User: The target is a gp53-like domain-containing protein from Escherichia.

Its sequence: QNGTLQSNKPVNVAGQVTPSDYGNFDSRYQAKNTASKAANGWHKDVSTGLITQWGYISNAGAGLTFPIAFPSACVNITITNAHGRFDYSIAVKSLSNTGATFNSEGNGNMYWTAIGY

The starting design, an 87-residue minibinder: SKLVVRKVREFLEDMRDNVDDVAALFQQPPDSEVMLAQYIKEAKANIKFIEKVIKKHAGDPDVAELLAELRKVIAKFKALIAEIKAN

Where does the binder sit?

Model: Computed interfaces, not experiments, lie behind every structure and outcome here. The site is mostly loops, with a few strand residues. On binder helix 1, Asp14 meets target His83 and Arg85, Asn18 meets target Ser58 and Asn109, and Asp21 meets target Tyr56. Helix 2 follows the target from Ile57 to Pro67, hydrogen-bonding through its own Gln38, Lys41, Glu42 and Asn46. Each round changes the best binder so far, the parent, and is compared with it.

User: What does M15L/N18T/V34L do?

Model: It is predicted to be tolerated, without clear gain, so the parent stays. Leu15 rests against target Asn107 as methionine does. Thr18 keeps the hydrogen bond to target Asn109 and trades the one to Ser58's backbone for one to Asn107. Position 34 shifts from target Pro67 to Thr65. These exchanges may roughly cancel.

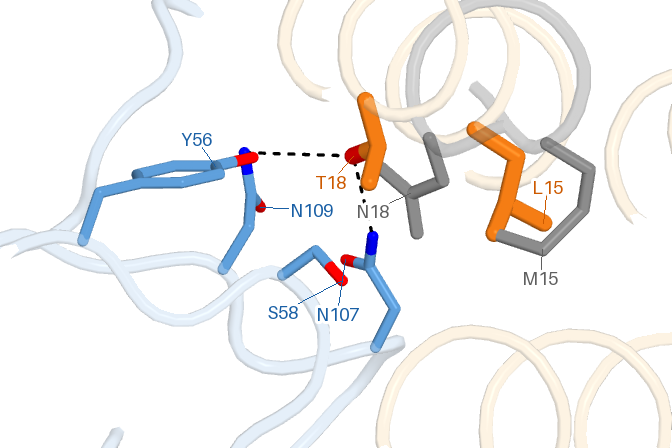
N18T and M15L, with old side chains gray and new ones orange, beside target Tyr56, Ser58, Asn107 and Asn109 in blue. These views use one predicted model apiece and draw its polar contacts as dashes; a bond that most other predictions lack is treated as absent in the text.

User: And E10N/M15F/Q38A/A45V?

Model: Predicted affinity falls sharply. Gln38 hydrogen-bonds to the target backbone at Gly63 and Thr65 and lies against Leu64, whereas alanine only grazes Thr65. Asn10 settles against target Arg85, Phe15 stays on Asn107, and Val45 adds Gly61. The lost glutamine bonds are a plausible cause, though not an isolated one.

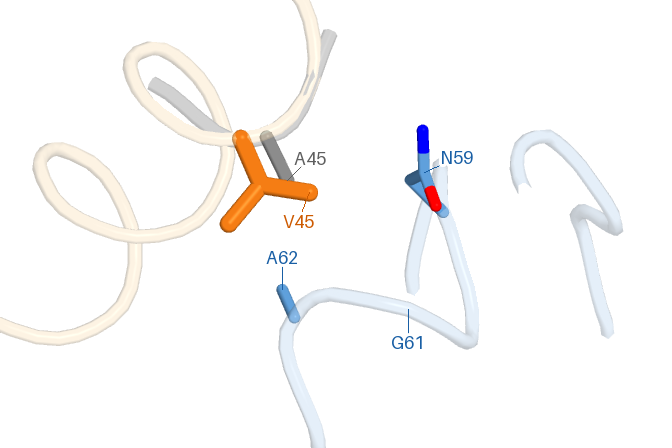
A45V beside target Asn59, Gly61 and Ala62.

User: How about L25M/Q38M/E42A?

Model: The modelled interface deteriorates badly, leaving no reliable placement for the binder. In the parent, Leu25 only skims the target, but Glu42 lies against target Ile57 and hydrogen-bonds to Ser58, including its backbone. Removing the polar groups at both 38 and 42 probably unfastens helix 2.

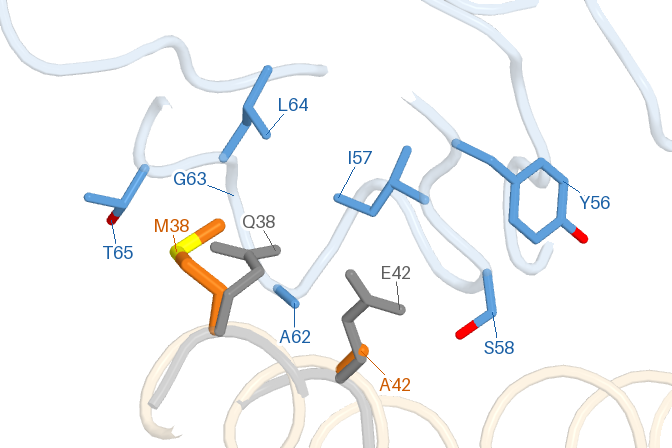
Q38M and E42A laid onto the parent's pose, near target Ile57, Ser58, Gly63 and Thr65.

User: What happens with E10Q/D21V/M35N/E42W?

Model: It is predicted to impair binding severely, and its position on the target is uncertain. Val21 cannot make aspartate's hydrogen bond to target Tyr56, and Asn35 replaces a methionine resting on target Asn40 and Pro67. Tryptophan may also be too bulky for Glu42's place beside target Ser58.

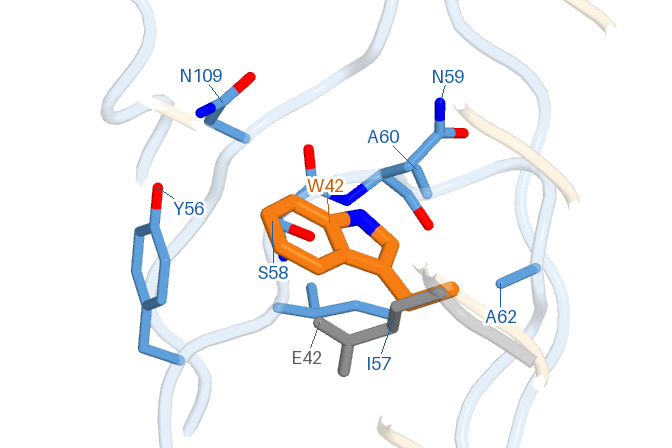
E42W superimposed on the parent's pose, near target Ile57, Ser58 and Asn59.

User: And L25S/Y39W/E42D/N46D?

Model: This is predicted to be very damaging, with no dependable bound arrangement. The parent's Leu25 and Tyr39 hardly reach the target, while Glu42 and Asn46 both hydrogen-bond to target Ser58. Asp42 keeps the charge but may fall short, and Asp46 swaps a hydrogen-bond donor for another negative charge nearby.

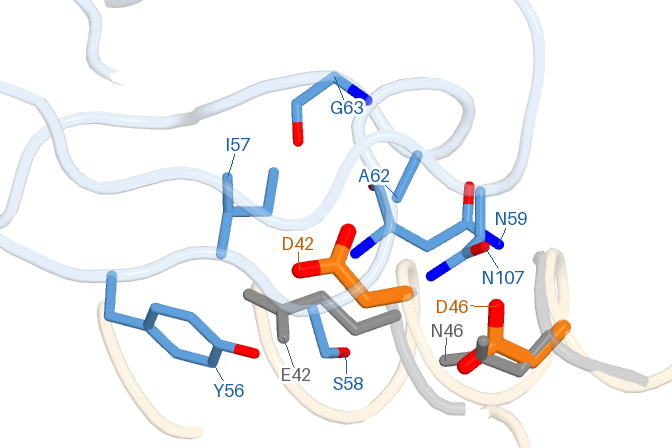
E42D and N46D laid onto the parent's pose, near target Ile57, Ser58 and Asn59.

User: What about E10S/V34L/Q38L?

Model: Predicted affinity drops steeply, and no trustworthy pose emerges. Binder Glu10 only brushes target Arg85, and V34L is part of the tolerated first round. Suspicion therefore falls on Leu38, which cannot reproduce glutamine's hydrogen bonds to the target backbone.

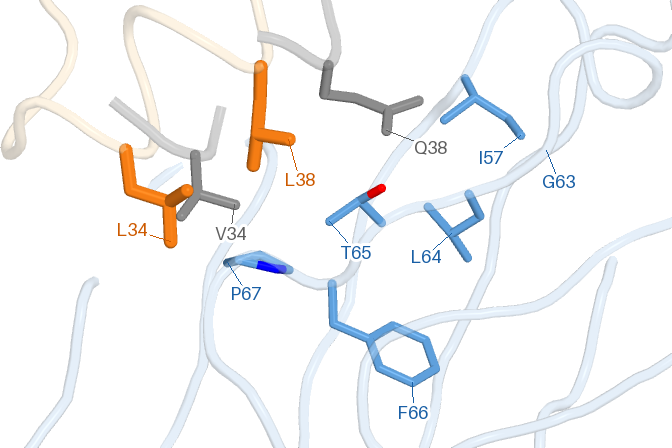
Q38L and V34L near target Gly63, Leu64, Thr65 and Pro67.

User: How does E10F/D21E/F49W fare?

Model: The modelled interface deteriorates. Phe10 finds no lasting partner. Glu21 trades the hydrogen bond to target Tyr56 for bonds to His83 and Tyr111, and Trp49 extends phenylalanine's contact with target Gly106 and Asn107 to Glu105. These apparent gains leave the decline unexplained.

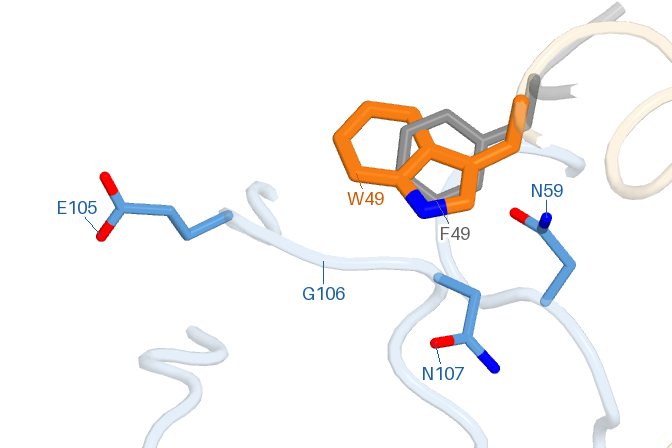
F49W beside target Glu105, Gly106 and Asn107.

User: What does E10D/F11Y/Q28E do?

Model: Predicted affinity rises, and this becomes the parent. All three positions previously have little or no hold on the target. Now Asp10 lies against target Arg85 and Phe86, and Tyr11 also meets Phe86, as do binder Lys7 and Asp14. Glu28 rests on target Ala38 and Ala39, hydrogen-bonding to the latter's backbone. Covering an aromatic ring while securing the far end of helix 1 may explain the gain, but no single change can be credited.

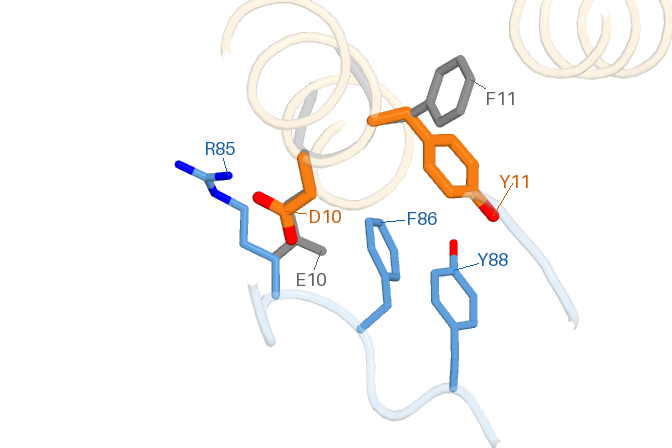
E10D and F11Y near target Arg85, Phe86 and Tyr88.

User: And Y11F/E28Q/A45S/F49Q?

Model: It is predicted to impair binding. Reverting positions 11 and 28 removes their contacts with target Phe86, Ala38 and Ala39, and Gln49 leaves target Gly106. Ser45 and Gln49 both hydrogen-bond to target Asn59, and Ser45 to Ala62's backbone too, but apparently not to enough effect.

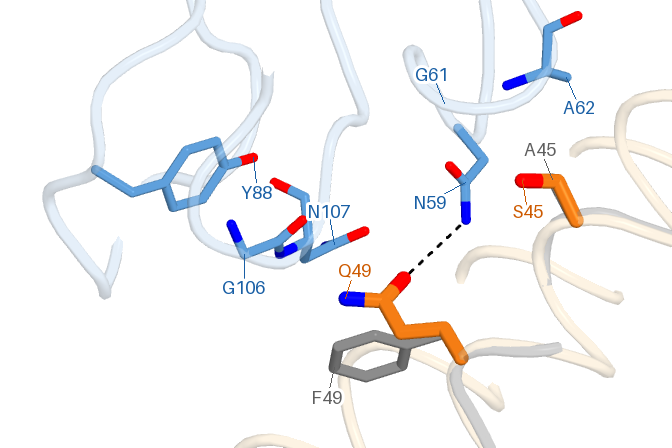
A45S and F49Q near target Asn59, Ala62 and Gly106.

User: What about E13V/E28W/A45N?

Model: The modelled interface deteriorates greatly. Trp28 loses glutamate's bond to the backbone of target Ala39, and binder Lys7 and Tyr11 leave target Phe86. Position 13 still only grazes target Arg85. Asn45 adds a hydrogen bond to target Asn59, but the losses along helix 1 may outweigh it.

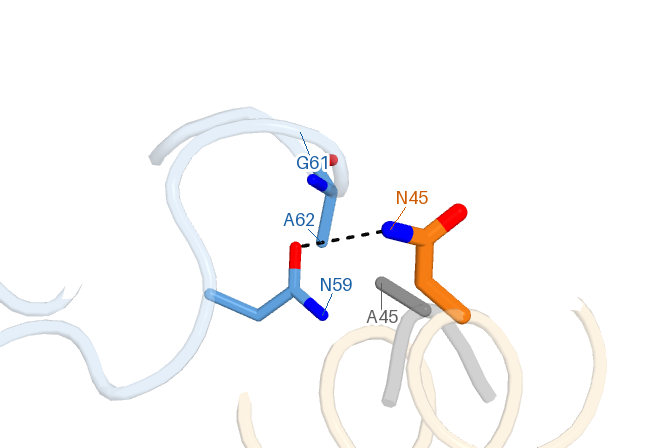
A45N beside target Asn59, Gly61 and Ala62.

User: How about E13D/D14G/M15E/L25K?

Model: Predicted affinity falls. Gly14 gives up aspartate's salt bridge to target Arg85 and its contact with Phe86, and glycine also tends to loosen helices. Glu15 and Lys25 replace packing with hydrogen bonds, to target Asn107 and Tyr56's backbone respectively, while position 13 stays marginal. Losing Asp14 is a likely cost.

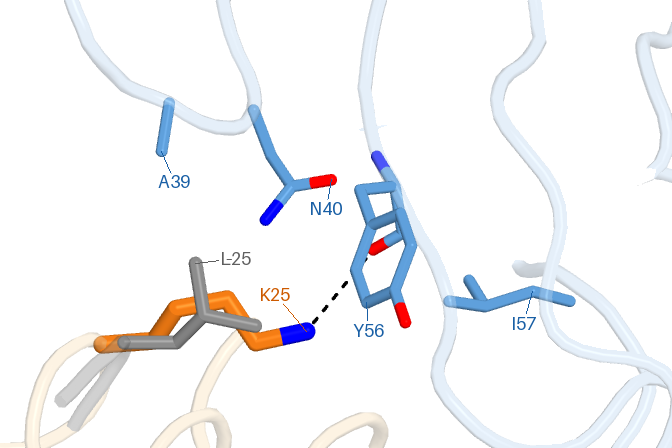
L25K near target Ala39, Asn40 and Tyr56.

User: And D17N/L25F/A45Q?

Model: These changes are predicted to be highly damaging. Neutral Asn17 loses the salt bridge to target Arg85, and binder Lys7, Asp10 and Tyr11 come off target Phe86. Phe25 keeps leucine's contact with target Tyr56, while Gln45 additionally reaches target Gly61. Lost charge pairing or added bulk could be responsible.

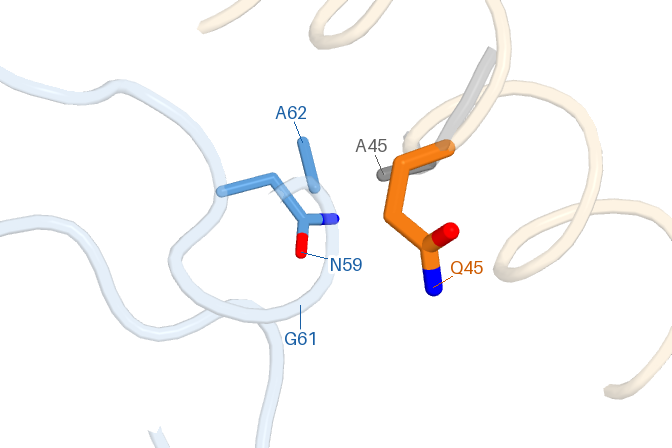
A45Q beside target Asn59, Gly61 and Ala62.

User: What happens with D14S/D21E/V34A?

Model: There is a large fall in predicted affinity. Ser14 hydrogen-bonds to target His83 but cannot replace the salt bridge to Arg85. Glu21 touches target Tyr56 without aspartate's hydrogen bond, and Ala34 scarcely reaches target Thr65, where valine rests. This again suggests that position 14 needs its charge, although the other losses may contribute.

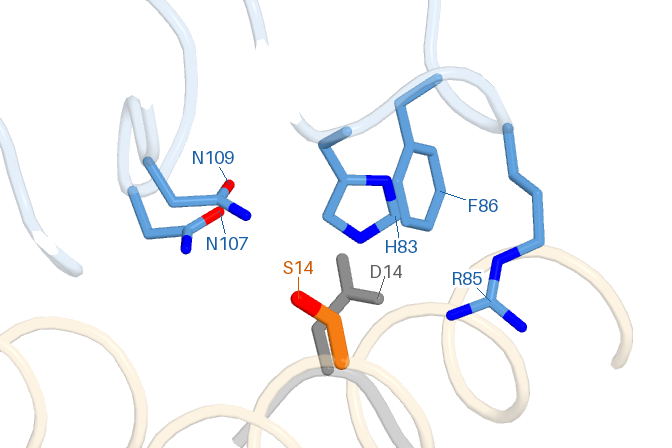
D14S near target His83, Arg85 and Phe86.

User: How does V4T/K44E/F49W fare?

Model: It is predicted to be damaging. Positions 4 and 44 have no persistent target contact before or after, and Trp49 sits on target Gly106 like phenylalanine. Binder Lys7, Asp10 and Tyr11 lose target Phe86, which may matter, but the changed residues' contacts do not show why.

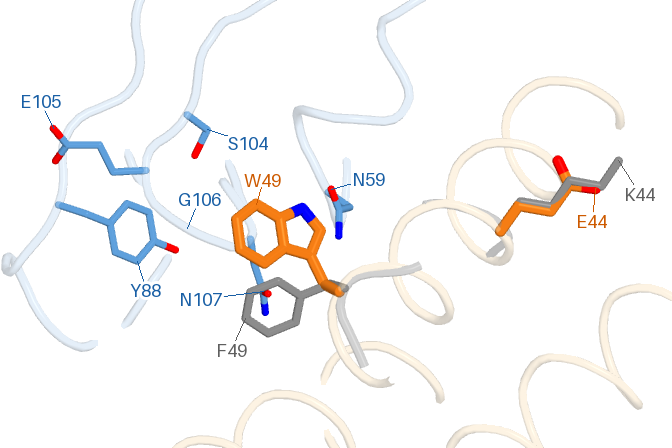
F49W and K44E with target Asn59, Tyr88, Gly106 and Asn107.

User: What about M15E/R16Q/P29Q/F49W?

Model: The modelled interface improves, making this the parent. Glu15 hydrogen-bonds to target Asn107, which methionine merely touches. In the binder's loop, Gln29 reaches target Ala38 and bonds to Asn40's backbone, where proline has no regular partner. Trp49 covers target Asn107 as well as Gly106, and position 16 stays out of the interface. Binder Asp14 also gains hydrogen bonds to target His83, Asn107 and Asn109. This richer polar network may account for the gain, but M15E and F49W also occur in losing rounds, so neither is shown to help alone.

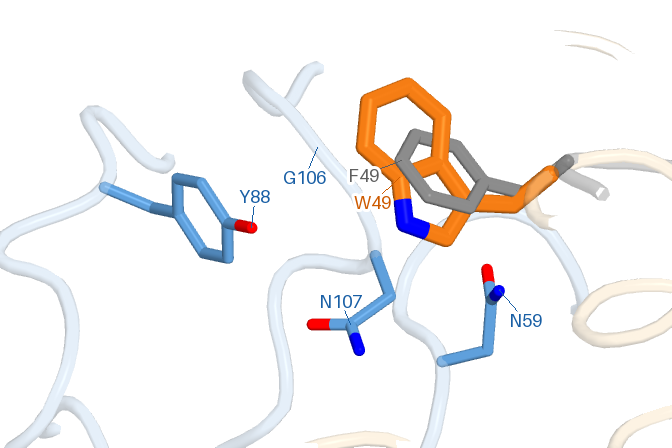
F49W near target Asn59, Tyr88, Gly106 and Asn107.

User: And E13G/D14H/D17K/N46D?

Model: It is predicted to impair binding heavily. The parent's Glu13, Asp14 and Asp17 each form a salt bridge with target Arg85, and all are lost. His14 still bonds to target His83, Lys17 turns to target Tyr56, and Asp46 keeps target Asn59 but loses Ser58. Binder Asp10 picks up a bridge to the arginine, probably too little to replace the acidic patch.

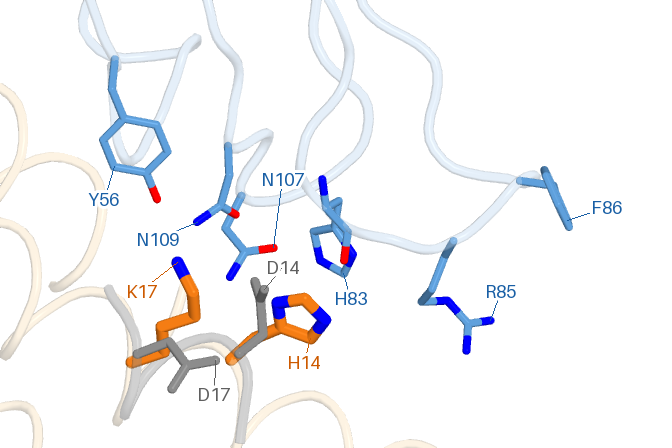
D14H and D17K near target Tyr56, His83 and Arg85.

User: Which design comes out best overall?

Model: The one carrying E10D/F11Y/Q28E and M15E/R16Q/P29Q/F49W. Its interface is confidently modelled, and its predicted binding is far better than the starting design's.

Its sequence: SKLVVRKVRDYLEDEQDNVDDVAALFQEQPDSEVMLAQYIKEAKANIKWIEKVIKKHAGDPDVAELLAELRKVIAKFKALIAEIKAN

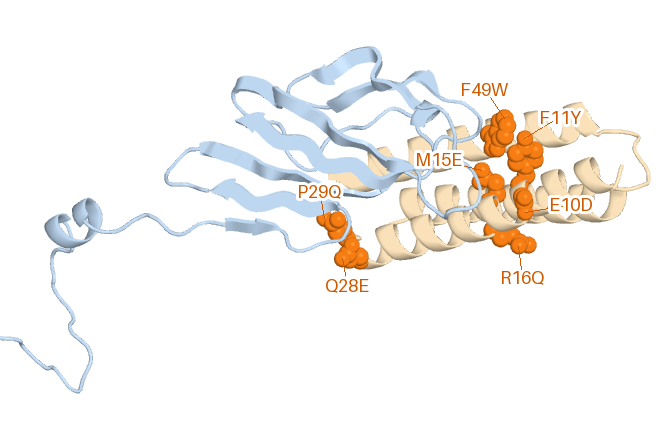
The whole final complex, with the target pale blue, the binder pale orange and side chains that differ from the start as orange spheres.

User: What does this target want from a binder?

Model: Since the changes come in groups, each position's preference is an inference. On binder helix 1, the predictions favor acids facing target Arg85 and His83, especially Asp14 and Asp17, supported by Glu13. They also favor Asp10 and Tyr11 against target Phe86, and short polar side chains at 18 and 21 near target Asn109 and Tyr56. Glu28 and Gln29 supply longer polar groups that reach the target backbone at Ala39 and Asn40.

On helix 2, they favor keeping Gln38, Glu42 and Asn46 as hydrogen-bond partners for the target's Ser58 to Thr65 loop, with a small alanine at 45 and hydrophobic residues at 34 and 35 near target Pro67. Glu15 and Trp49 fit beside target Asn107 in the best design, though their value may depend on context.

The predictions argue against stripping the acidic patch, making position 38 nonpolar, replacing Glu42, putting aspartate at 46 or enlarging Ala45.